# Mutating a nanobody against a CheY-like receiver domain

The starting design was a 125-residue nanobody lying against helices and a strand of its target, a response regulator from Candidatus Brocadiales, represented here by its CheY-like receiver domain. All structures and binding outcomes below were computed, not measured.

Target sequence: MNTILVVDDNTNICYMMKHYLEEMKYDVITSHSGMDALEKVKNLKPDVMLLDIVMTGMGGLEVLRRVRLFDKDIGIIMISGLLDNTFSKTAFENGADEYITKPFDLDHLHECILVDLIMRSKQ

Starting nanobody: EVQLVESGGGVVQPGGSLRLSCAASGFRNDAQRLYWYRQAAGIERELIAYINQFDKANYVDSVKGRFTISRDNSENTMYLQMNSLRAEDTGLYYCARPPDAGYSGGPSVLDNYHWGQGTLVTVSS

The two are predicted to dock like this:
């Protein structure tokens, strides 16, 4: 029922997360670039976006900023291999709901998605 | 041994305030996500707020603007400041914490949480 958009320019990471989340009964859309991600948020209206920060071309923090200009309801969970807490502060200031560092526990990822959906439900 | 102990509950009139505490002990990673749940009579526990490991607070709409979560890591204590209390806020308030990484002992994510015993908040005229 809920739709998750996974944005990472590493296709192996996208498909790993897609397979896991589909086993958890989510509908999953993937995107490998920032511009494609923006288009998919506008056109497909996913409930939660999992957004990698470091991507070729438009990075995840810029995607976050642009999405929040037109969609304040989508849940946004940042995913990053960057250990510097400056990036997490910037992400939260720009409207991200959560920040997960790589490598991450898949149960923790699922918990973050569930909590984000609860916090943004409904109604 | 790990423990979460809630305190600060009581009886208050509508529009009043209470401050709940959740003291955590026995955990190795004290800067973790901490949750507040509440349970009204006859209803399952519901998540109302949490503070993540980056001290970012998140709230459900029904408490947003009225409740404020904070954390004092030097005392391993989380707080919930509850203002403008309403009759529907009456219930048993629990704090909760996910298990340390790598633990999975139940069929759902919530089954693996550590829970406190709860502190009762009664909002009545």
């Amino acid at each position: 029922m809920n739709t998750i958009l996974v944005v990472d320019d590493n296709t192996n990471i996208c498909y790993m997360m897609k397979h896991y989340l589909e086993e958890m009964k989510y509908d999953v859309i993937t995107s490998h670039s920032g511009m494609d991600a923006l288009e998919k948020v506008k056109n497909l209206k996913p409930d939660v976006m999992l957004l990698d920060i470091v991507m070729t071309g438009m990075g995840g923090l810029e995607v976050l900023r642009r999405v929040r200009l037109f969609d304040k309801d989508i849940g946004i969970i940042m995913i990053s291999g960057l250990l510097d807490n400056t990036f997490s502060k910037t992400a939260f200031e720009n409207g991200a709901d959560e920040y997960i560092t790589k490598p991450f526990d898949l149960d923790h990822l699922h918990e973050c998605i569930l909590v984000d959906l609860i916090m943004r439900s409904k109604q | 041994e790990v423990q979460l102990v809630e305190s600060g509950g009581g009886v208050v009139q509508p529009g009043g305030s209470l401050r709940l505490s959740c003291a955590a002990s026995g955990f190795r990673n004290d800067a973790q996500r901490l949750y507040w749940y509440r349970q009204a009579a006859g209803i399952e526990r519901e998540l109302i707020a949490y503070i993540n490991q980056f001290d970012k607070a998140n709230y459900v709409d029904s408490v947003k603007g009225r409740f404020t979560i904070s954390r004092d890591n030097s005392e391993n204590t989380m707080y919930l400041q509850m203002n403008s209390l309403r009759a529907e806020d009456t219930g048993l308030y629990y704090c909760a914490r996910p298990p340390d990484a790598g633990y999975s002992g139940g069929p759902s994510v919530l089954d693996n949480y550590h829970w406190g015993q709860g502190t009762l908040v009664t909002v009545s005229s």

Numbering runs sequentially along each chain, and residues belong to the nanobody unless identified as the target's.

In CDR1, R33 formed a salt bridge with target E98, which also accepted a hydrogen bond from N52 in CDR2. Y35 in CDR1 and Y113 in CDR3 hydrogen-bonded to target E111. F54 and K56 gathered around target F92, while L47, Y50 and V60 covered a hydrophobic patch formed by target V115, I118 and M119.

## Trial 1: N52→Y/N58→I

Both mutations lay in CDR2, where N52 bonded to target E98 and N58 grazed target D97 and M119. Predicted affinity fell sharply, and no reliable pose emerged. Tyrosine may have been too large to preserve the hydrogen bond, although either mutation could have been responsible.

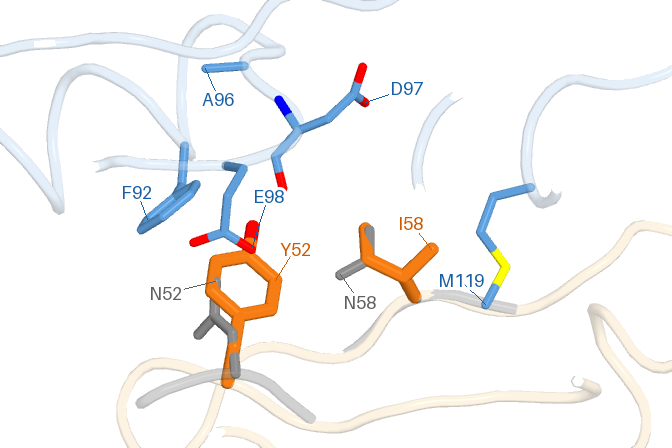
N52→Y/N58→I laid onto the earlier pose near target D97, E98 and M119, with old side chains gray, new ones orange and target residues blue. In every panel, a dashed line is a polar contact in that particular model; the text goes by what most predictions agree on, which may be fewer bonds.

## Trial 2: N58→V/P98→H

N58 lay at the edge of target D97 and M119, and P98 in CDR3 brushed target E111. The variant ranked lower. V58 rested against target M119 and H98 against target D107 and E111, while Y35 replaced Y113 in packing against that glutamate. These contacts did not explain the decline.

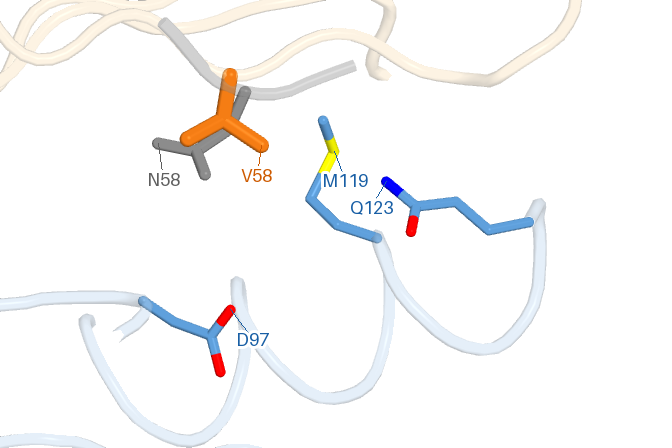
N58→V beside target D97, M119 and Q123.

## Trial 3: G105→V

G105 in CDR3 had no lasting contact with the target. Its replacement was predicted to be harmless but brought no gain. Valine only skimmed target D107, probably burying too little surface to matter.

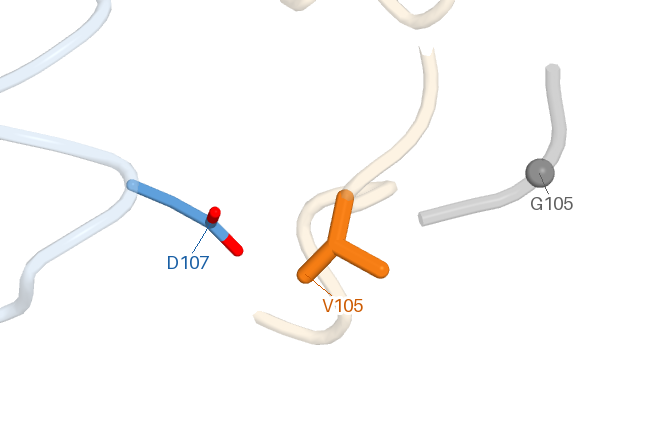
G105→V near target D107, with the old binder laid onto the new pose.

## Trial 4: N58→Y/Y59→F

Both CDR2 residues lightly touched target M119, and N58 also approached target D97. This pair ranked far lower and yielded no dependable pose. A rigid ring at position 58 may have crowded the interface, but its effect could not be separated from the loss of the Y59 hydroxyl.

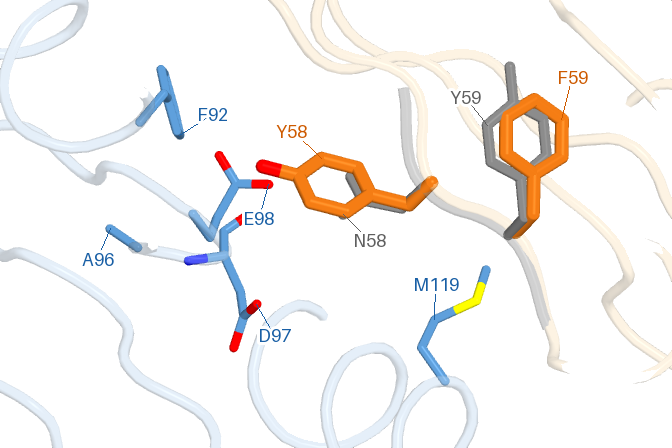
N58→Y/Y59→F laid onto the earlier pose near target D97, E98 and M119.

## Trial 5: Y35→M/Y59→A

Y35 bonded to target E111 and leaned on target V115, whereas Y59 scarcely reached target M119. Predicted affinity held steady. M35 kept only a faint contact with target E111, and A59 remained peripheral, suggesting that neither tyrosine was essential.

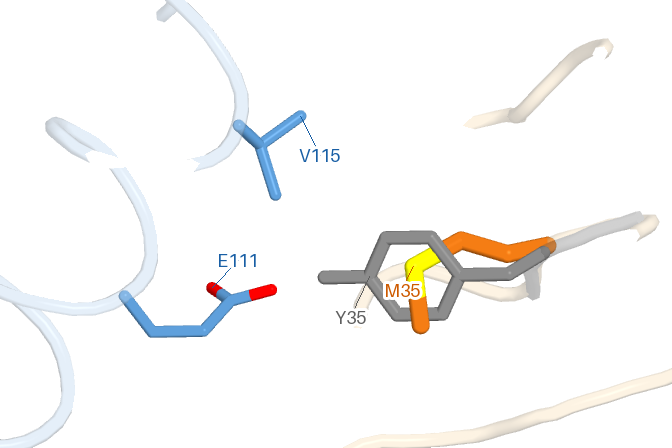
Y35→M beside target E111 and V115.

## Trial 6: V109→L

V109 in CDR3 sat against target E111. With leucine there, the design ranked level with the incumbent, which was still the starting nanobody. L109 kept the same partner, and P98 settled against it too; the conservative exchange apparently altered little of consequence.

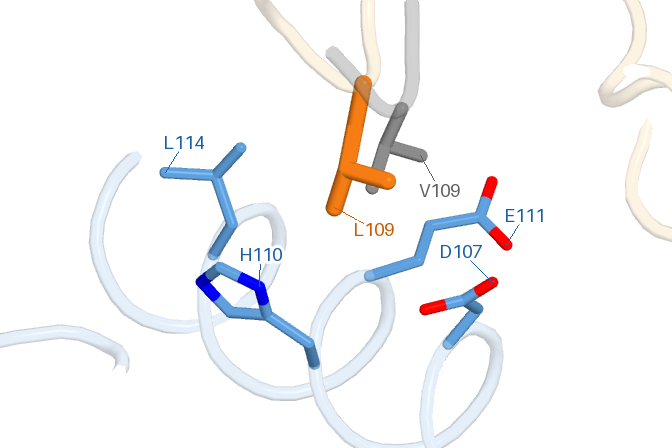
V109→L near target D107, H110, E111 and L114.

## Trial 7: K56→H/P98→G

K56 in CDR2 lay against target F92, and P98 made marginal contact with target E111. Predicted affinity rose, and both mutations entered the incumbent.

The new residues kept those contacts, but others appeared: N58 hydrogen-bonded to the backbone of target D97, the S104 backbone bonded to target D107, and Y35 packed against target E111. Glycine may have let CDR3 settle, or the histidine ring may have suited its aromatic neighbor. Neither mutation was tested alone.

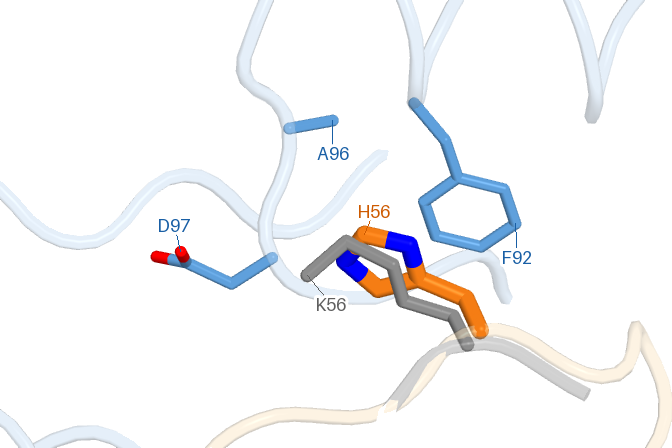
K56→H beside target F92, A96 and D97.

## Trial 8: R33→L/H56→W

R33 paired with target E98 and touched target C112, while H56 met target F92. The ranking hardly moved. L33 turned to target H108, W56 spanned target F92 and E93, and both the salt bridge and the N58 hydrogen bond disappeared. New packing may have offset those polar losses.

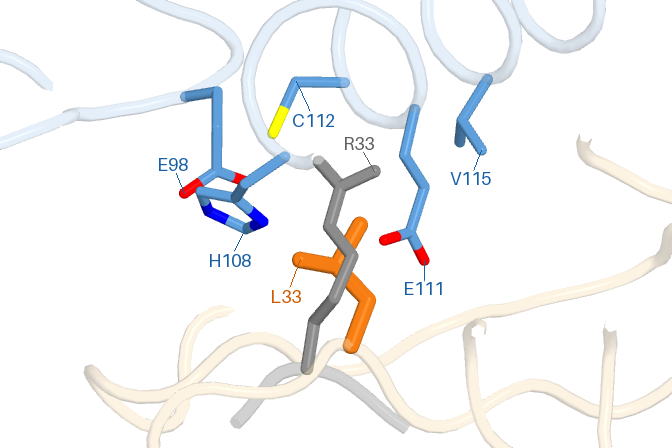
R33→L among target E98, H108 and C112.

## Trial 9: G98→D/S104→I

G98 grazed target E111, and the S104 backbone bonded to target D107. Together the mutations were predicted to be harmless. D98 nevertheless brought negative charge close to target E111, I104 made no steady contact, and G102 lost a backbone bond to target D105. This stretch of CDR3 probably contributed little through those bonds.

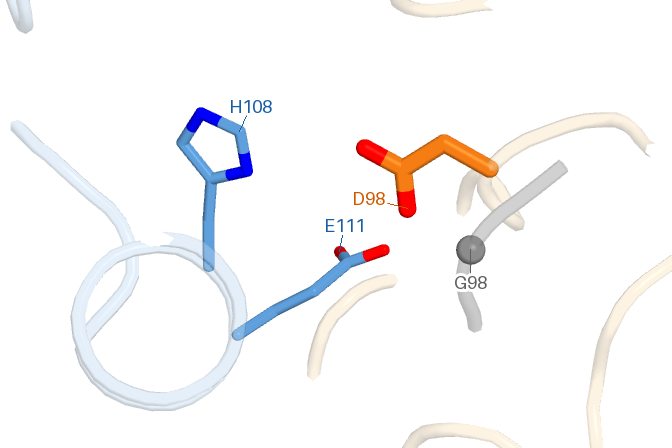
G98→D near target H108 and E111.

## Trial 10: G105→Y

In the incumbent, the G105 backbone hydrogen-bonded to target D107. Tyrosine left predicted affinity essentially unchanged. It bonded to and lay against the same aspartate, but the G102 and S104 backbone bonds vanished, suggesting an even exchange.

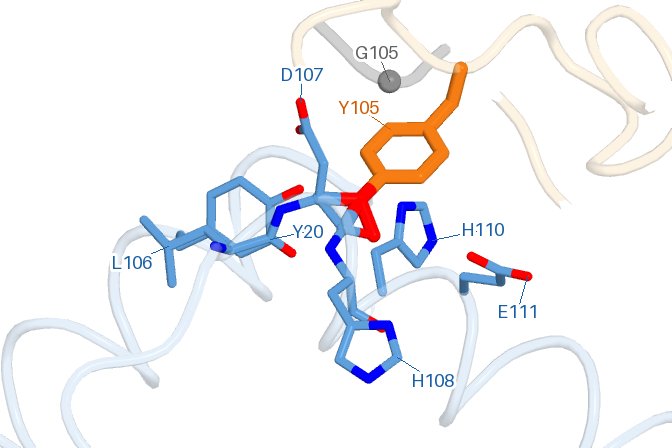
G105→Y near target D107, H110 and E111, with the old binder laid onto the new pose.

## Trial 11: F54→S

F54 in CDR2 nestled among target S88, F92 and Y99. The mutation was predicted to be severely harmful, leaving no trustworthy pose. Small, polar serine presumably could not replace a ring buried against two aromatic side chains. As the sole mutation, it tied the loss to this position.

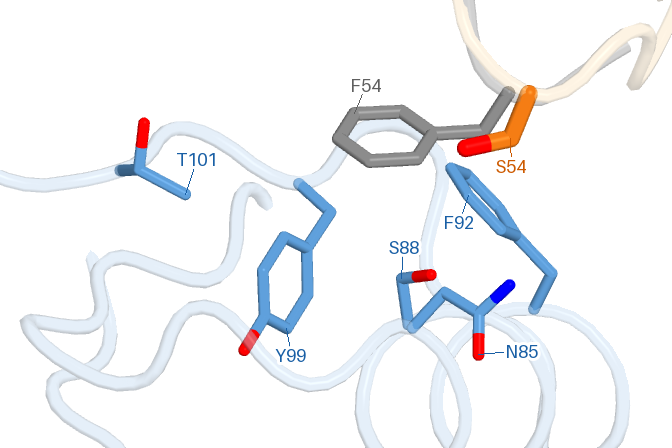
F54→S among target S88, F92 and Y99.

## Trial 12: G105→V/L110→A

G105 bonded through its backbone to target D107, while L110, also in CDR3, had no persistent target partner. The variant ranked higher and became the incumbent.

V105 now packed against target E111 and L114, A110 stayed clear of the target, and S104 lost its backbone bond. The loop may have shifted toward a more nonpolar surface. Because G105→V alone had been neutral in trial 3, the gain probably involved L110→A or the mutations retained from trial 7.

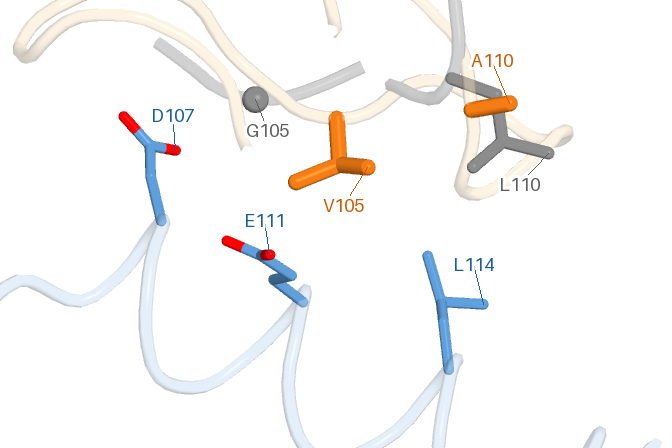
G105→V/L110→A near target D107, E111 and L114, with the old binder laid onto the new pose.

## Trial 13: Y35→W/V109→I

Y35 still engaged target E111 and V115, and V109 now rested on target L114 and I118. Predicted affinity stayed about the same. Both replacements contacted target V115, while position 35 lost its hydrogen bond and R33 some packing. The helix seemed to accept several arrangements of hydrophobic side chains.

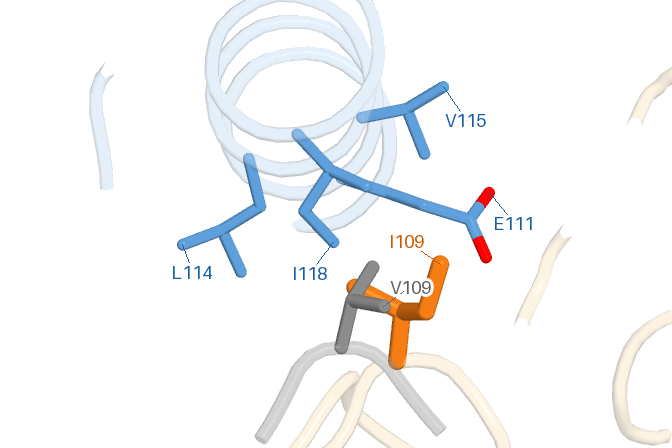
V109→I near target L114, V115 and I118.

## Trial 14: N58→M

N58 donated a hydrogen bond to the backbone of target D97. Methionine was predicted to be helpful and was carried forward. M58 lay across target D97 and M119, Y50 took over the backbone bond, and L47 gained contact with target V115.

A flexible, unbranched chain may have fitted where isoleucine, valine and tyrosine could not, although each of those had been tested alongside a second mutation.

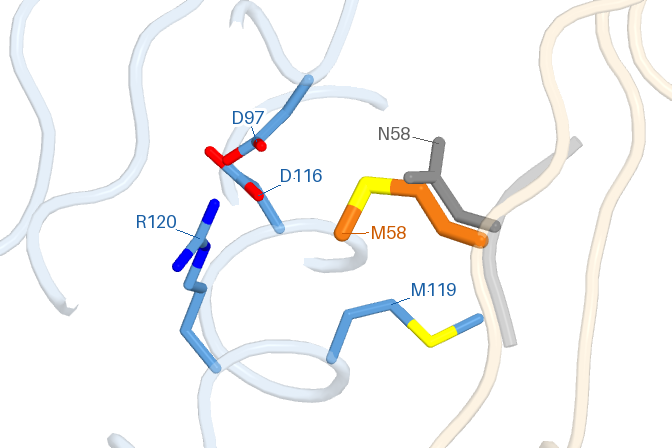
N58→M beside target D97, D116, M119 and R120.

## Trial 15: P107→N

P107 in CDR3 only just reached target L114. The variant ranked alongside the incumbent. N107 found no stable partner, consistent with a position on the fringe of the interface.

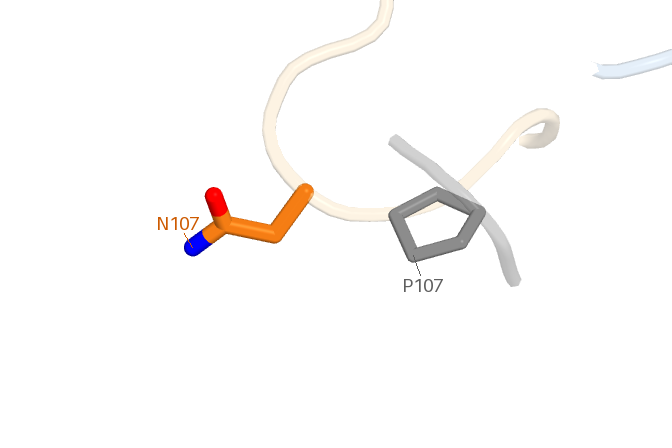
P107→N with the old binder laid onto the new pose and no target residue close enough to draw.

## Trial 16: Y103→T/G106→S

In CDR3, Y103 brushed target D107 and G106 skimmed target L114. There was no appreciable change in predicted affinity. T103 remained marginal and S106 lacked steady contact, though G102 bonded through its backbone to target D105. Both mutated positions were probably too peripheral to matter.

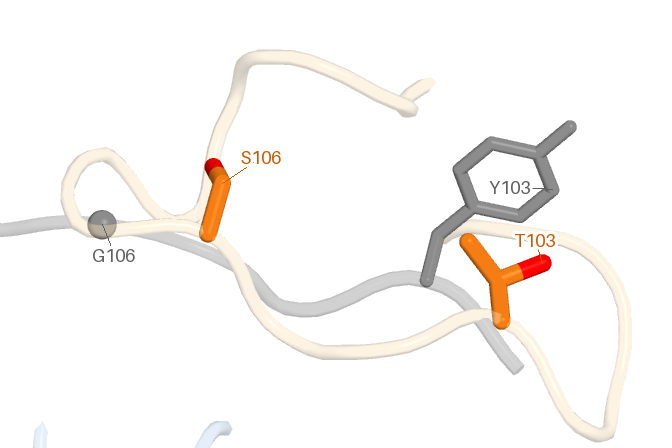
Y103→T/G106→S, with no target residue close enough to draw.

## The design with K56→H/N58→M/P98→G/G105→V/L110→A

The best design came from trial 14. It ranked far higher than the start and had a confidently predicted interface.

Final nanobody: EVQLVESGGGVVQPGGSLRLSCAASGFRNDAQRLYWYRQAAGIERELIAYINQFDHAMYVDSVKGRFTISRDNSENTMYLQMNSLRAEDTGLYYCARGPDAGYSVGPSVADNYHWGQGTLVTVSS

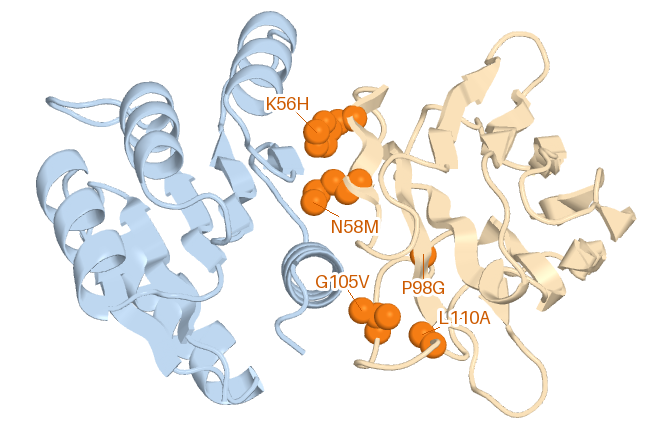
The final complex, with the target pale blue, the nanobody pale orange and the mutated side chains as orange spheres.

The predictions favored an aromatic anchor at position 54 against target F92 and Y99, and a hydrophobic cover of L47, Y50 and flexible M58 over target V115, I118 and M119. R33 and N52 supplied charged and polar partners for target E98, and Y35 one for target E111, although R33 and Y35 could be replaced in paired mutations. H56 with G98, and V105 with A110, were favored as pairs, whereas extra polar contacts from CDR3 offered no consistent advantage.

Above all, the predictions argued against a small polar residue at position 54. More tentatively, they discouraged a bulky ring at 52 and branched or aromatic side chains at 58.